# Reshaping a minibinder against a Sulfurimonas DUF3108 protein

Our target was a DUF3108 domain-containing protein from Sulfurimonas, possibly a single domain of it: MDYVGELSLFGKIADAEITYANNGQEYNITIIGTGSGIVGALTNHKKYVMQSIGQVKDGVLIPQKYINSEYAQDFKKIKTYTFDYAKNKTYVSEYKKERVETSTFNLIRVCYDTSYEDVETNKKEVLDTIFGDDMISMFFNKKNNLLSMKKNELKRMTALGSKDTQEGVIVKHIKHEEDKYIYTVSVEKDYLSGGSNDATFILDADNILQESRIDGILFFGNARVRRVK

We began with this 91-residue minibinder: MSRREKEELARLMMEALRSIKRRRGGFNGMFFDIVGQLFLVFARRILRLLFGDDDDVDDLYRSFVRLWNDDDDDDDIDDFLEILLRRIRRR

Computed backbone of the complex, before any changes:
Amino acid sequence: MDYVGELSLFGKIADAEITYANNGQEYNITIIGTGSGIVGALTNHKKYVMQSIGQVKDGVLIPQKYINSEYAQDFKKIKTYTFDYAKNKTYVSEYKKERVETSTFNLIRVCYDTSYEDVETNKKEVLDTIFGDDMISMFFNKKNNLLSMKKNELKRMTALGSKDTQEGVIVKHIKHEEDKYIYTVSVEKDYLSGGSNDATFILDADNILQESRIDGILFFGNARVRRVK
Amino acid sequence: MSRREKEELARLMMEALRSIKRRRGGFNGMFFDIVGQLFLVFARRILRLLFGDDDDVDDLYRSFVRLWNDDDDDDDIDDFLEILLRRIRRR
């Protein structure tokens, strides 16, 4: 499945591909994204990879790993979440390699010398909880019953957040037209405070994203991610 | 630009940073990582508009890029905004 990302003031700025593999026992969902054209150059052709990997039981996705990766010539970042359901723990690791500028005072020339070096960091953490979904599996998981929601029904969904906490999302089913299921999606904290940072999601009957829209982004106007293949 | 206009532009830039970073964690998170790279180009230009082309702008930009790249919280964003506002308000 191929997608493009667009800004109303800039046109196409991104390309993405989603690969969904599910054999009834195991699943692998991989999303690969890159900047298009001049945005690709501005990002030093950075490649973004997100993966949700795990088991399938009775059609329900049970995540075992969630991996966020960034790759560029002088930068690599890999953040891995591993879910241990037996111990009710989540193991978090982050590997990062980046080029860092170092300034050193030169006593002979009485000046600062600038040099570059590759710095590697490894961070590890254990969370005393399991989240049930990751940010990818939350939308693909049949247990969340998005396609069976009634018009104007609200549903709270939760998934692994970017930090130590569970992330809450409020989904509202707006309408169903032909093969289009239309929702608004809000971050729970924003929804409860009366915020207006809703996204529109349009899914097909197979729970596959057809389009996502966000209006009113400061400096950039309206954003759209749409399927092209 | 007046001092008041510069303060408002600094607030808008930092609100945009907060908004885009918040969206990086969701289903569209990869798209907003890419939008963020474009935003960093604009942020550098905004900092030059606010403070001219002196050496302070490069240091401010490096700090802004760190806010984008790090797992920060709203307090770090608010602290940076206060630094910007203090520099705008000085004589």
């Amino acid at each position: 499945m191929d997608y493009v990302g667009e800004l109303s003031l800039f046109g196409k700025i991104a390309d993405a591909e989603i690969t969904y593999a599910n054999n009834g026992q195991e699943y692998n969902i991989t999303i690969i994204g890159t900047g298009s054209g001049i945005v690709g150059a501005l990002t030093n052709h950075k490649k973004y990879v997100m993966q949700s990997i795990g088991q399938v039981k009775d059609g329900v996705l049970i995540p075992q790993k969630y991996i966020n990766s960034e790759y560029a010539q002088d930068f690599k970042k890999i953040k891995t979440y591993t879910f241990d359901y037996a111990k009710n723990k989540t193991y978090v690791s982050e590997y990062k390699k980046e080029r860092v500028e170092t300034s050193t005072f030169n006593l002979i020339r009485v000046c600062y010398d600038t040099s570059y070096e590759d710095v590697e960091t490894n961070k590890k953490e254990v969370l005393d909880t399991i989240f049930g979904d990751d940010m990818i599996s939350m939308f693909f998981n049949k247990k969340n019953n998005l396609l069976s929601m009634k018009k104007n029904e609200l549903k709270r969904m939760t998934a692994l957040g970017s930090k130590d906490t569970q992330e809450g999302v409020i989904v509202k089913h707006i309408k169903h037209e032909e093969d289009k299921y239309i929702y608004t999606v809000s971050v729970e904290k924003d929804y409860l405070s009366g915020g207006s940072n809703d996204a529109t999601f349009i899914l097909d009957a197979d729970n596959i994203l057809q389009e996502s829209r966000i209006d009113g982004i400061l400096f950039f106007g309206n954003a759209r991610v749409r399927r092209v293949k | 630009m007046s001092r008041r206009e510069k303060e408002e532009l600094a607030r808008l830039m930092m609100e945009a940073l907060r908004s885009i970073k918040r969206r990086r964690g969701g289903f569209n998170g990869m798209f907003f990582d890419i939008v963020g790279q474009l935003f960093l180009v604009f942020a550098r230009r905004i900092l030059r508009l606010l403070f001219g082309d002196d050496d302070d702008v490069d240091d401010l930009y490096r700090s802004f890029v760190r806010l984008w790249n790090d797992d920060d919280d709203d307090d770090d964003i608010d602290d940076f905004l206060e630094i910007l506002l203090r520099r705008i308000r000085r004589r």

The site was a largely hydrophobic stretch of target strands and loops. Binder helix 2 lay across the strands, meeting target Leu7, Ile13, Tyr48 and Ile214. Helices 1 and 2 both touched a target loop carrying Leu218, Phe219 and Phe220, while target Lys46 and Glu70 formed a charged edge.

All structures, and all verdicts on binding, were computed rather than measured. Each step mutated the best design so far, which I'll call the parent.

## 1. Arg22His, Phe32Met and Gln37Ser

Under these mutations, predicted affinity barely moved, and the parent stayed. His22 replaced a salt bridge to target Asp190 with a hydrogen bond. Met32 still touched target Ile214 and Ile217, and Ser37 added a hydrogen bond to target Tyr48. Each replacement plausibly did a comparable job.

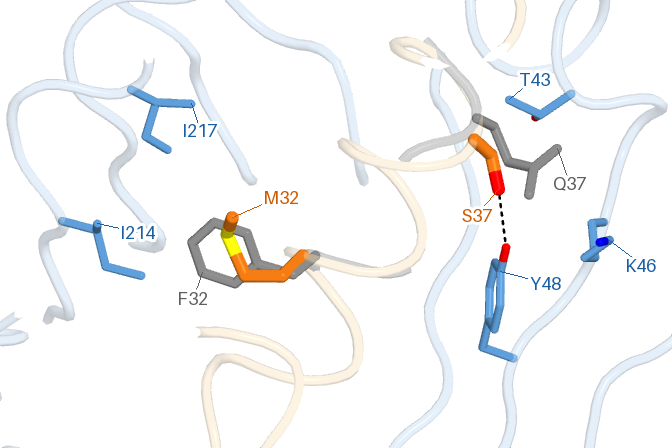
Gln37Ser and Phe32Met near target Thr43, Tyr48, Ile214 and Ile217, with old side chains gray, new ones orange and target residues blue. In every panel, a dashed line is a polar contact in that particular model; the text counts only contacts that most of the models share.

## 2. Phe27Pro

Phe27Pro was a predicted gain for binding and was carried forward. In the loop before helix 2, proline rested against target Phe139 and Phe201, as phenylalanine had, and binder Asn28 now reached that Phe201 too. Proline restricts the backbone, so it may have steadied the loop while preserving hydrophobic contact.

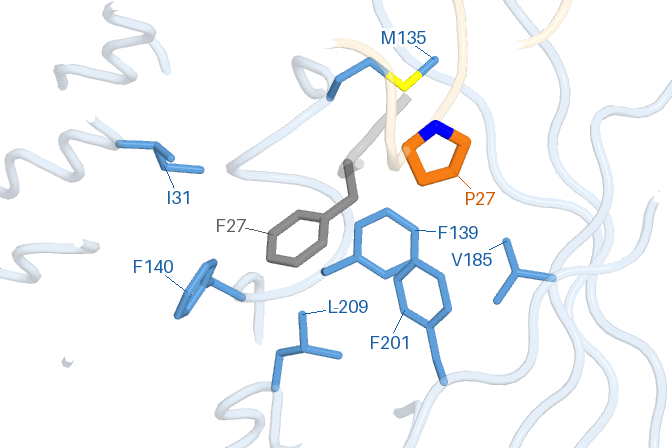
Phe27Pro among target Met135, Phe139, Val185 and Phe201.

## 3. Val65Arg

Judged against the parent, the Val65Arg variant's modelled hold was neither firmer nor looser, and it was set aside. Neither side chain made lasting contact with the target from this spot in helix 3.

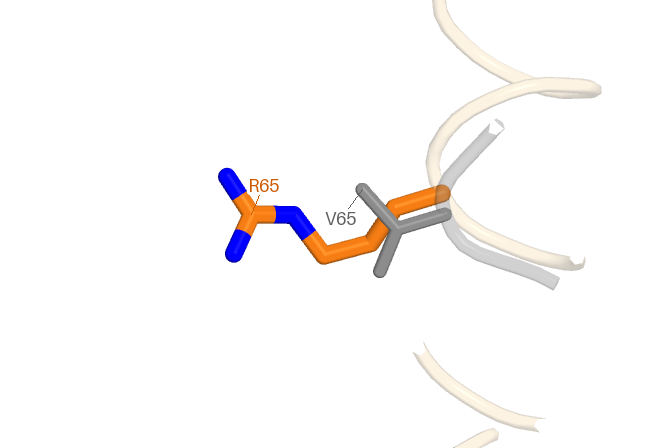
Val65Arg, with no target residue close enough to draw.

## 4. Met13Tyr, Ala16Leu and Leu38Phe

Under this trio, predicted affinity moved downward, so the parent remained. In helix 1, Tyr13 found no steady partner, and Leu16 exchanged target Leu218 for Phe220. In helix 2, Phe38 exchanged target Phe220 for Val39. Extra bulk may have disturbed the fit around the target loop.

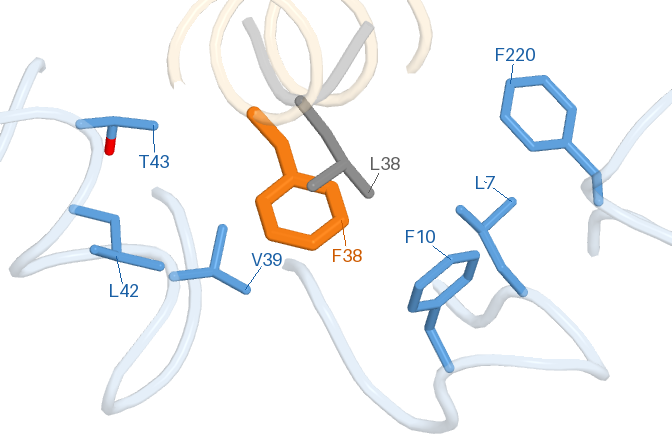
Leu38Phe near target Phe10, Val39 and Phe220.

## 5. Ile20Arg, Phe31Met and Phe32Tyr

This combination was a computed loss for binding and was dropped. Arg20 gave up target Phe220, Met31 lost target Leu7, Ile13 and Val225 while gaining Ile214, and Tyr32 lost target Ile217. Thinner hydrophobic packing was a likely cause, though we cannot blame any one mutation.

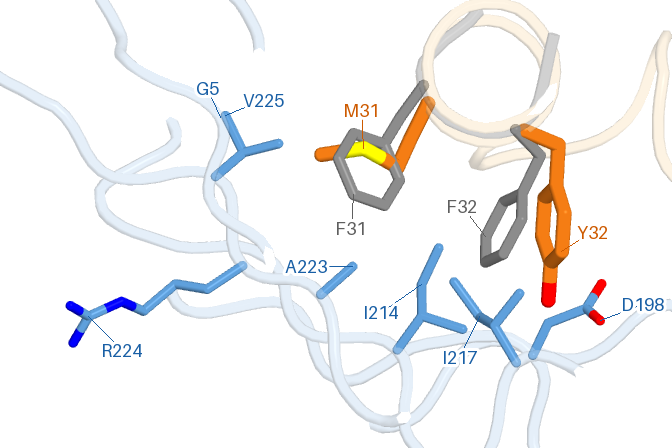
Phe31Met and Phe32Tyr near target Gly5, Ile214, Ile217 and Ala223.

## 6. Leu12Phe, Met13Tyr and Leu38Phe

This variant's predicted hold was about level with the parent's, and the parent stayed. Phe12 and Tyr13 both settled against target Phe219, while Phe38 kept target Phe10 and Phe220 and added Leu7 and Val39. Two mutations were shared with step 4, which cast suspicion on Ala16Leu there, although Phe12 may have compensated here.

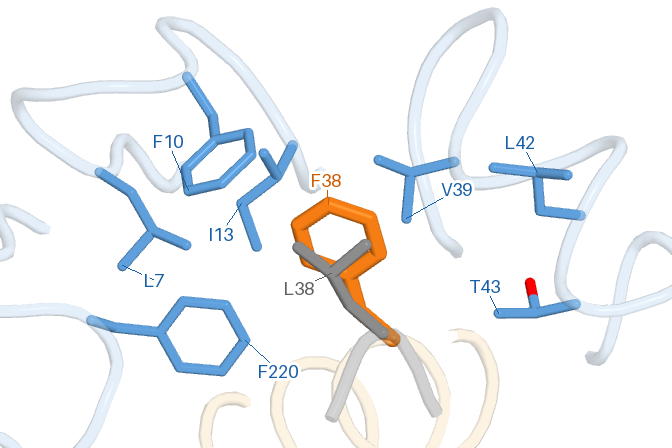
Leu38Phe among target Leu7, Phe10, Val39 and Phe220.

## 7. Phe39Ser

Under Phe39Ser, computed affinity fell, and phenylalanine was retained. Its ring had reached from helix 2 to both target Phe219 and Phe220, whereas serine reached only the latter. A small polar group presumably covered that aromatic pair poorly.

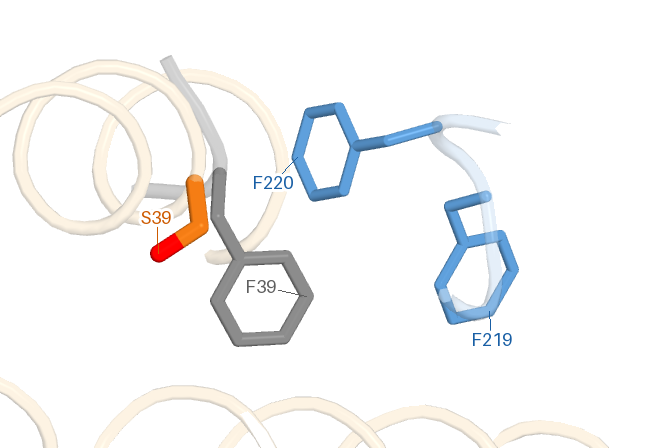
Phe39Ser beside target Phe219 and Phe220.

## 8. Leu9Met, Arg23Glu and Phe42Ile

These mutations were predicted to be binding-neutral and were not kept. Met9 only grazed target Phe219, Glu23 traded a hydrogen bond to target Asn197 for contact with Ile214, and Ile42 kept target Phe220 but lost Phe10. Apparently those contacts were dispensable or offset elsewhere.

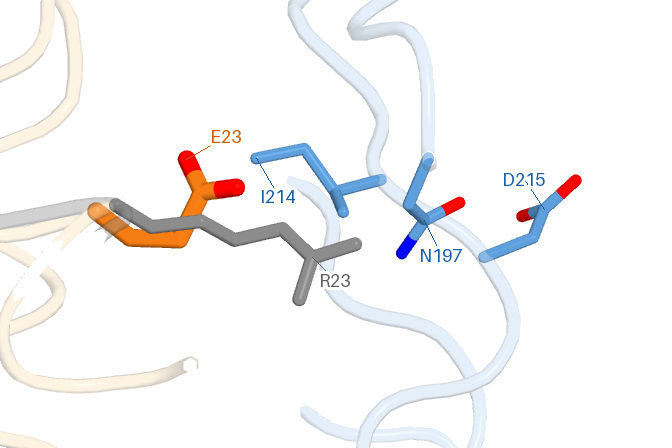
Arg23Glu near target Asn197, Ile214 and Asp215.

## 9. Glu15Gln

With Glu15Gln, the expected hold was neither firmer nor looser, leaving the parent in place. Both side chains leaned from helix 1 onto target Leu218, a contact that should not need a charge.

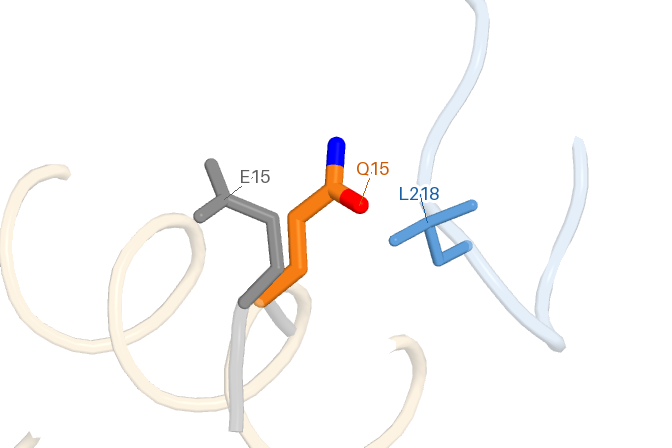
Glu15Gln beside target Leu218.

## 10. Phe31Leu

Under Phe31Leu, predicted affinity hardly moved, and the parent stayed. You might have expected otherwise: phenylalanine had touched target Gly5, Leu7, Ile13, Ala223 and Val225, and leucine kept only the last. The contacts did not explain this tolerance.

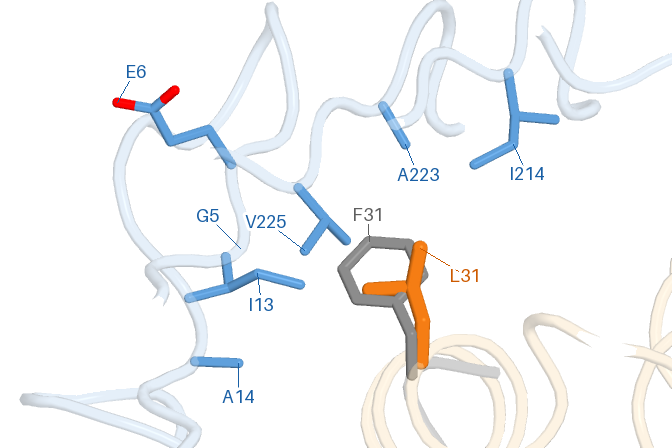
Phe31Leu among target Gly5, Ile13, Ala223 and Val225.

## 11. Ile34Leu, Phe39Arg and Phe42Tyr

These helix 2 mutations were a large predicted loss for binding and were discarded. Leu34 shifted from target Ala14 and Thr34 toward Gly35 and Val39. Arg39 lost target Phe219 and scarcely reached Phe220, although Tyr42 gained a hydrogen bond to the target's Phe219 backbone. Given step 7, I suspect the charge beside those rings, but it was not isolated.

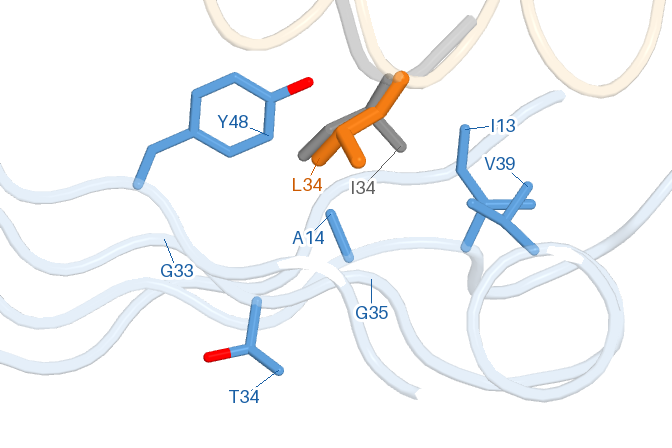
Ile34Leu near target Ala14, Thr34, Gly35, Val39 and Tyr48.

## 12. Met13Leu, Ala16His and Asp56Glu

Against the parent, this variant's modelled hold was looser, and it was dropped. Leu13 and Glu56 had no stable target partners. His16 hydrogen-bonded to the backbone of target Leu218 but lost Phe219, and binder Ile20 slipped off target Phe220. As in step 4, position 16 may have had little spare room.

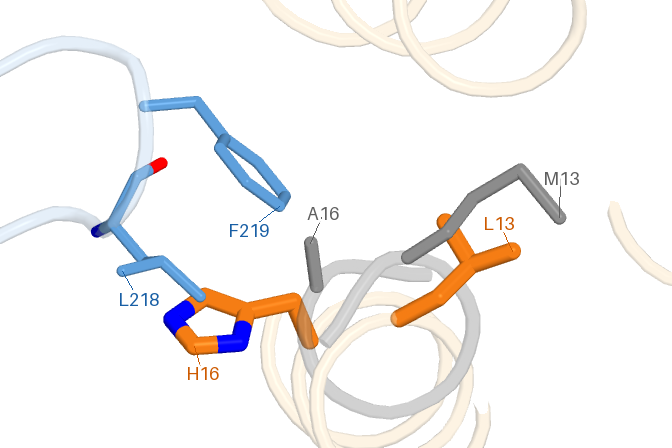
Ala16His and Met13Leu beside target Leu218 and Phe219.

## 13. Ser19Gln, Gln37Asp and Tyr61Arg

Under these mutations, predicted affinity moved upward, giving us a new parent. Gln19 reached target Leu218, which serine had not. Asp37 kept target Thr43 and added a salt bridge to target Lys46 and a hydrogen bond to target Tyr48, despite the like charge of target Glu70 nearby. That glutamate also paired with binder Arg24, while Arg61 made no steady contact. The polar network offered a plausible explanation, but the credit belonged to the set.

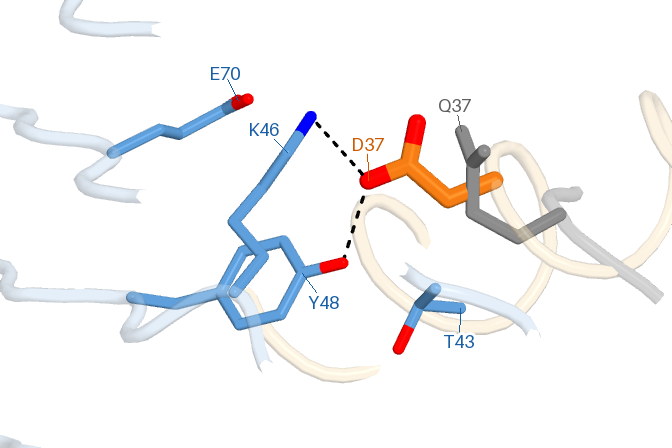
Gln37Asp among target Thr43, Lys46, Tyr48 and Glu70.

## 14. Leu12Met, Met13Glu and Ile20Leu

These helix 1 mutations were computed to be binding-neutral and were left behind. Met12 preserved the contact with target Phe219. Positions 13 and 20 only brushed the target before and after, so there was probably little to lose.

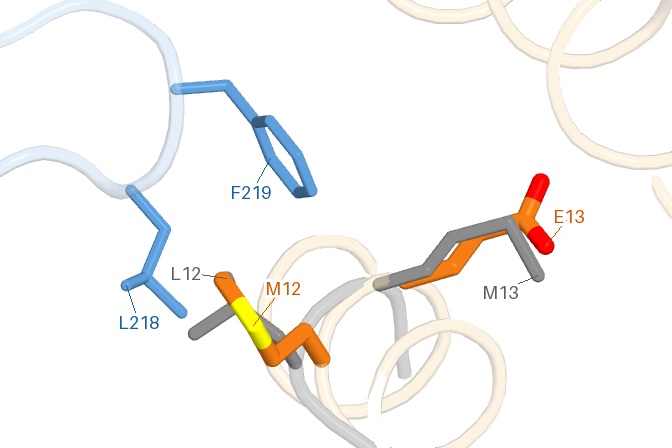
Leu12Met and Met13Glu beside target Leu218 and Phe219.

## 15. Leu12Ile, Ala16Asp and Phe31Leu

This variant's predicted grip was looser, and the parent stood. Ile12 still met target Phe219, but Asp16 lost target Leu218, as did binder Glu15 and Gln19. Leu31 again kept only target Val225. Since Phe31Leu alone had been tolerated in an earlier parent, aspartate against the hydrophobic loop seemed the likelier problem.

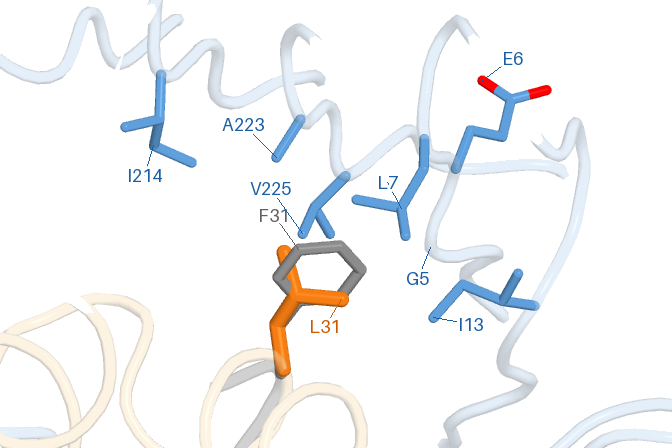
Phe31Leu near target Gly5, Leu7, Ile13 and Val225.

## 16. Asp33Asn, Val65Arg and Asp70Ser

Together these were a predicted gain for binding, and all were kept. Asn33 stayed against target Tyr48 while removing a negative charge near target Glu70. Arg65 formed a salt bridge to target Asp74, which it had not done in step 3, and Ser70 gave up one to target Lys96. Better charge matching may have helped, though no mutation was tested alone in this parent.

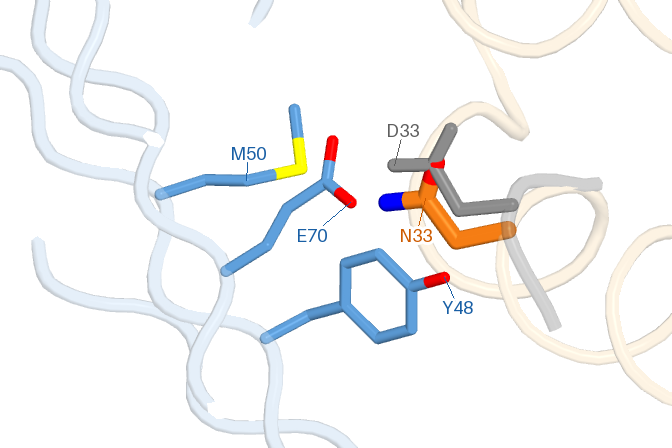
Asp33Asn near target Tyr48, Met50 and Glu70.

## What this target wanted from a binder

The best design came from step 16 and was predicted to bind far better than the start, with a confidently modelled interface. It carried Ser19Gln, Phe27Pro, Asp33Asn, Gln37Asp, Tyr61Arg, Val65Arg and Asp70Ser: MSRREKEELARLMMEALRQIKRRRGGPNGMFFNIVGDLFLVFARRILRLLFGDDDDVDDLRRSFRRLWNSDDDDDDIDDFLEILLRRIRRR

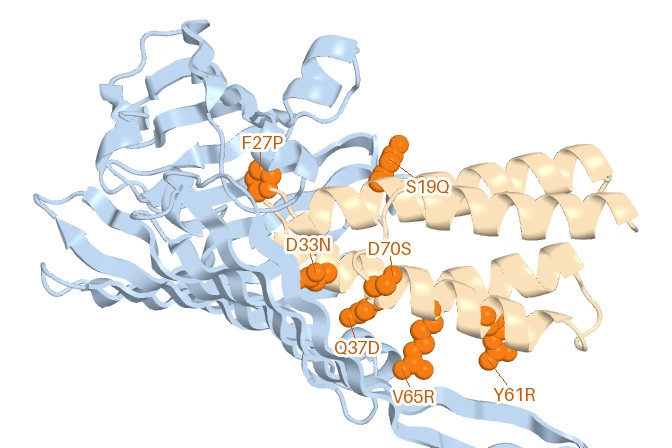
The final complex, with the target pale blue, the binder pale orange and mutated side chains as orange spheres.

So what should we take away? The predictions favored hydrophobic cover for target Leu218, Phe219 and Phe220, especially from binder Phe39, with a small alanine at binder position 16. Binder Met30, Phe31, Phe32 and Ile34 covered the strands, although positions 31 and 32 each tolerated a nonaromatic hydrophobic residue. Proline at binder position 27 was the only gain traced to a single mutation.

At the polar edge, the favored combinations put an acid at binder position 37 beside target Lys46, a neutral amide at 33 near target Glu70, and arginine at 65 facing target Asp74.

The predictions argued against polar or charged residues at binder position 39, and against anything larger than alanine at 16, though that position only ever changed alongside others. In both places, variants that surrendered contact with the target's hydrophobic loop fared worse, even when they gained a hydrogen bond.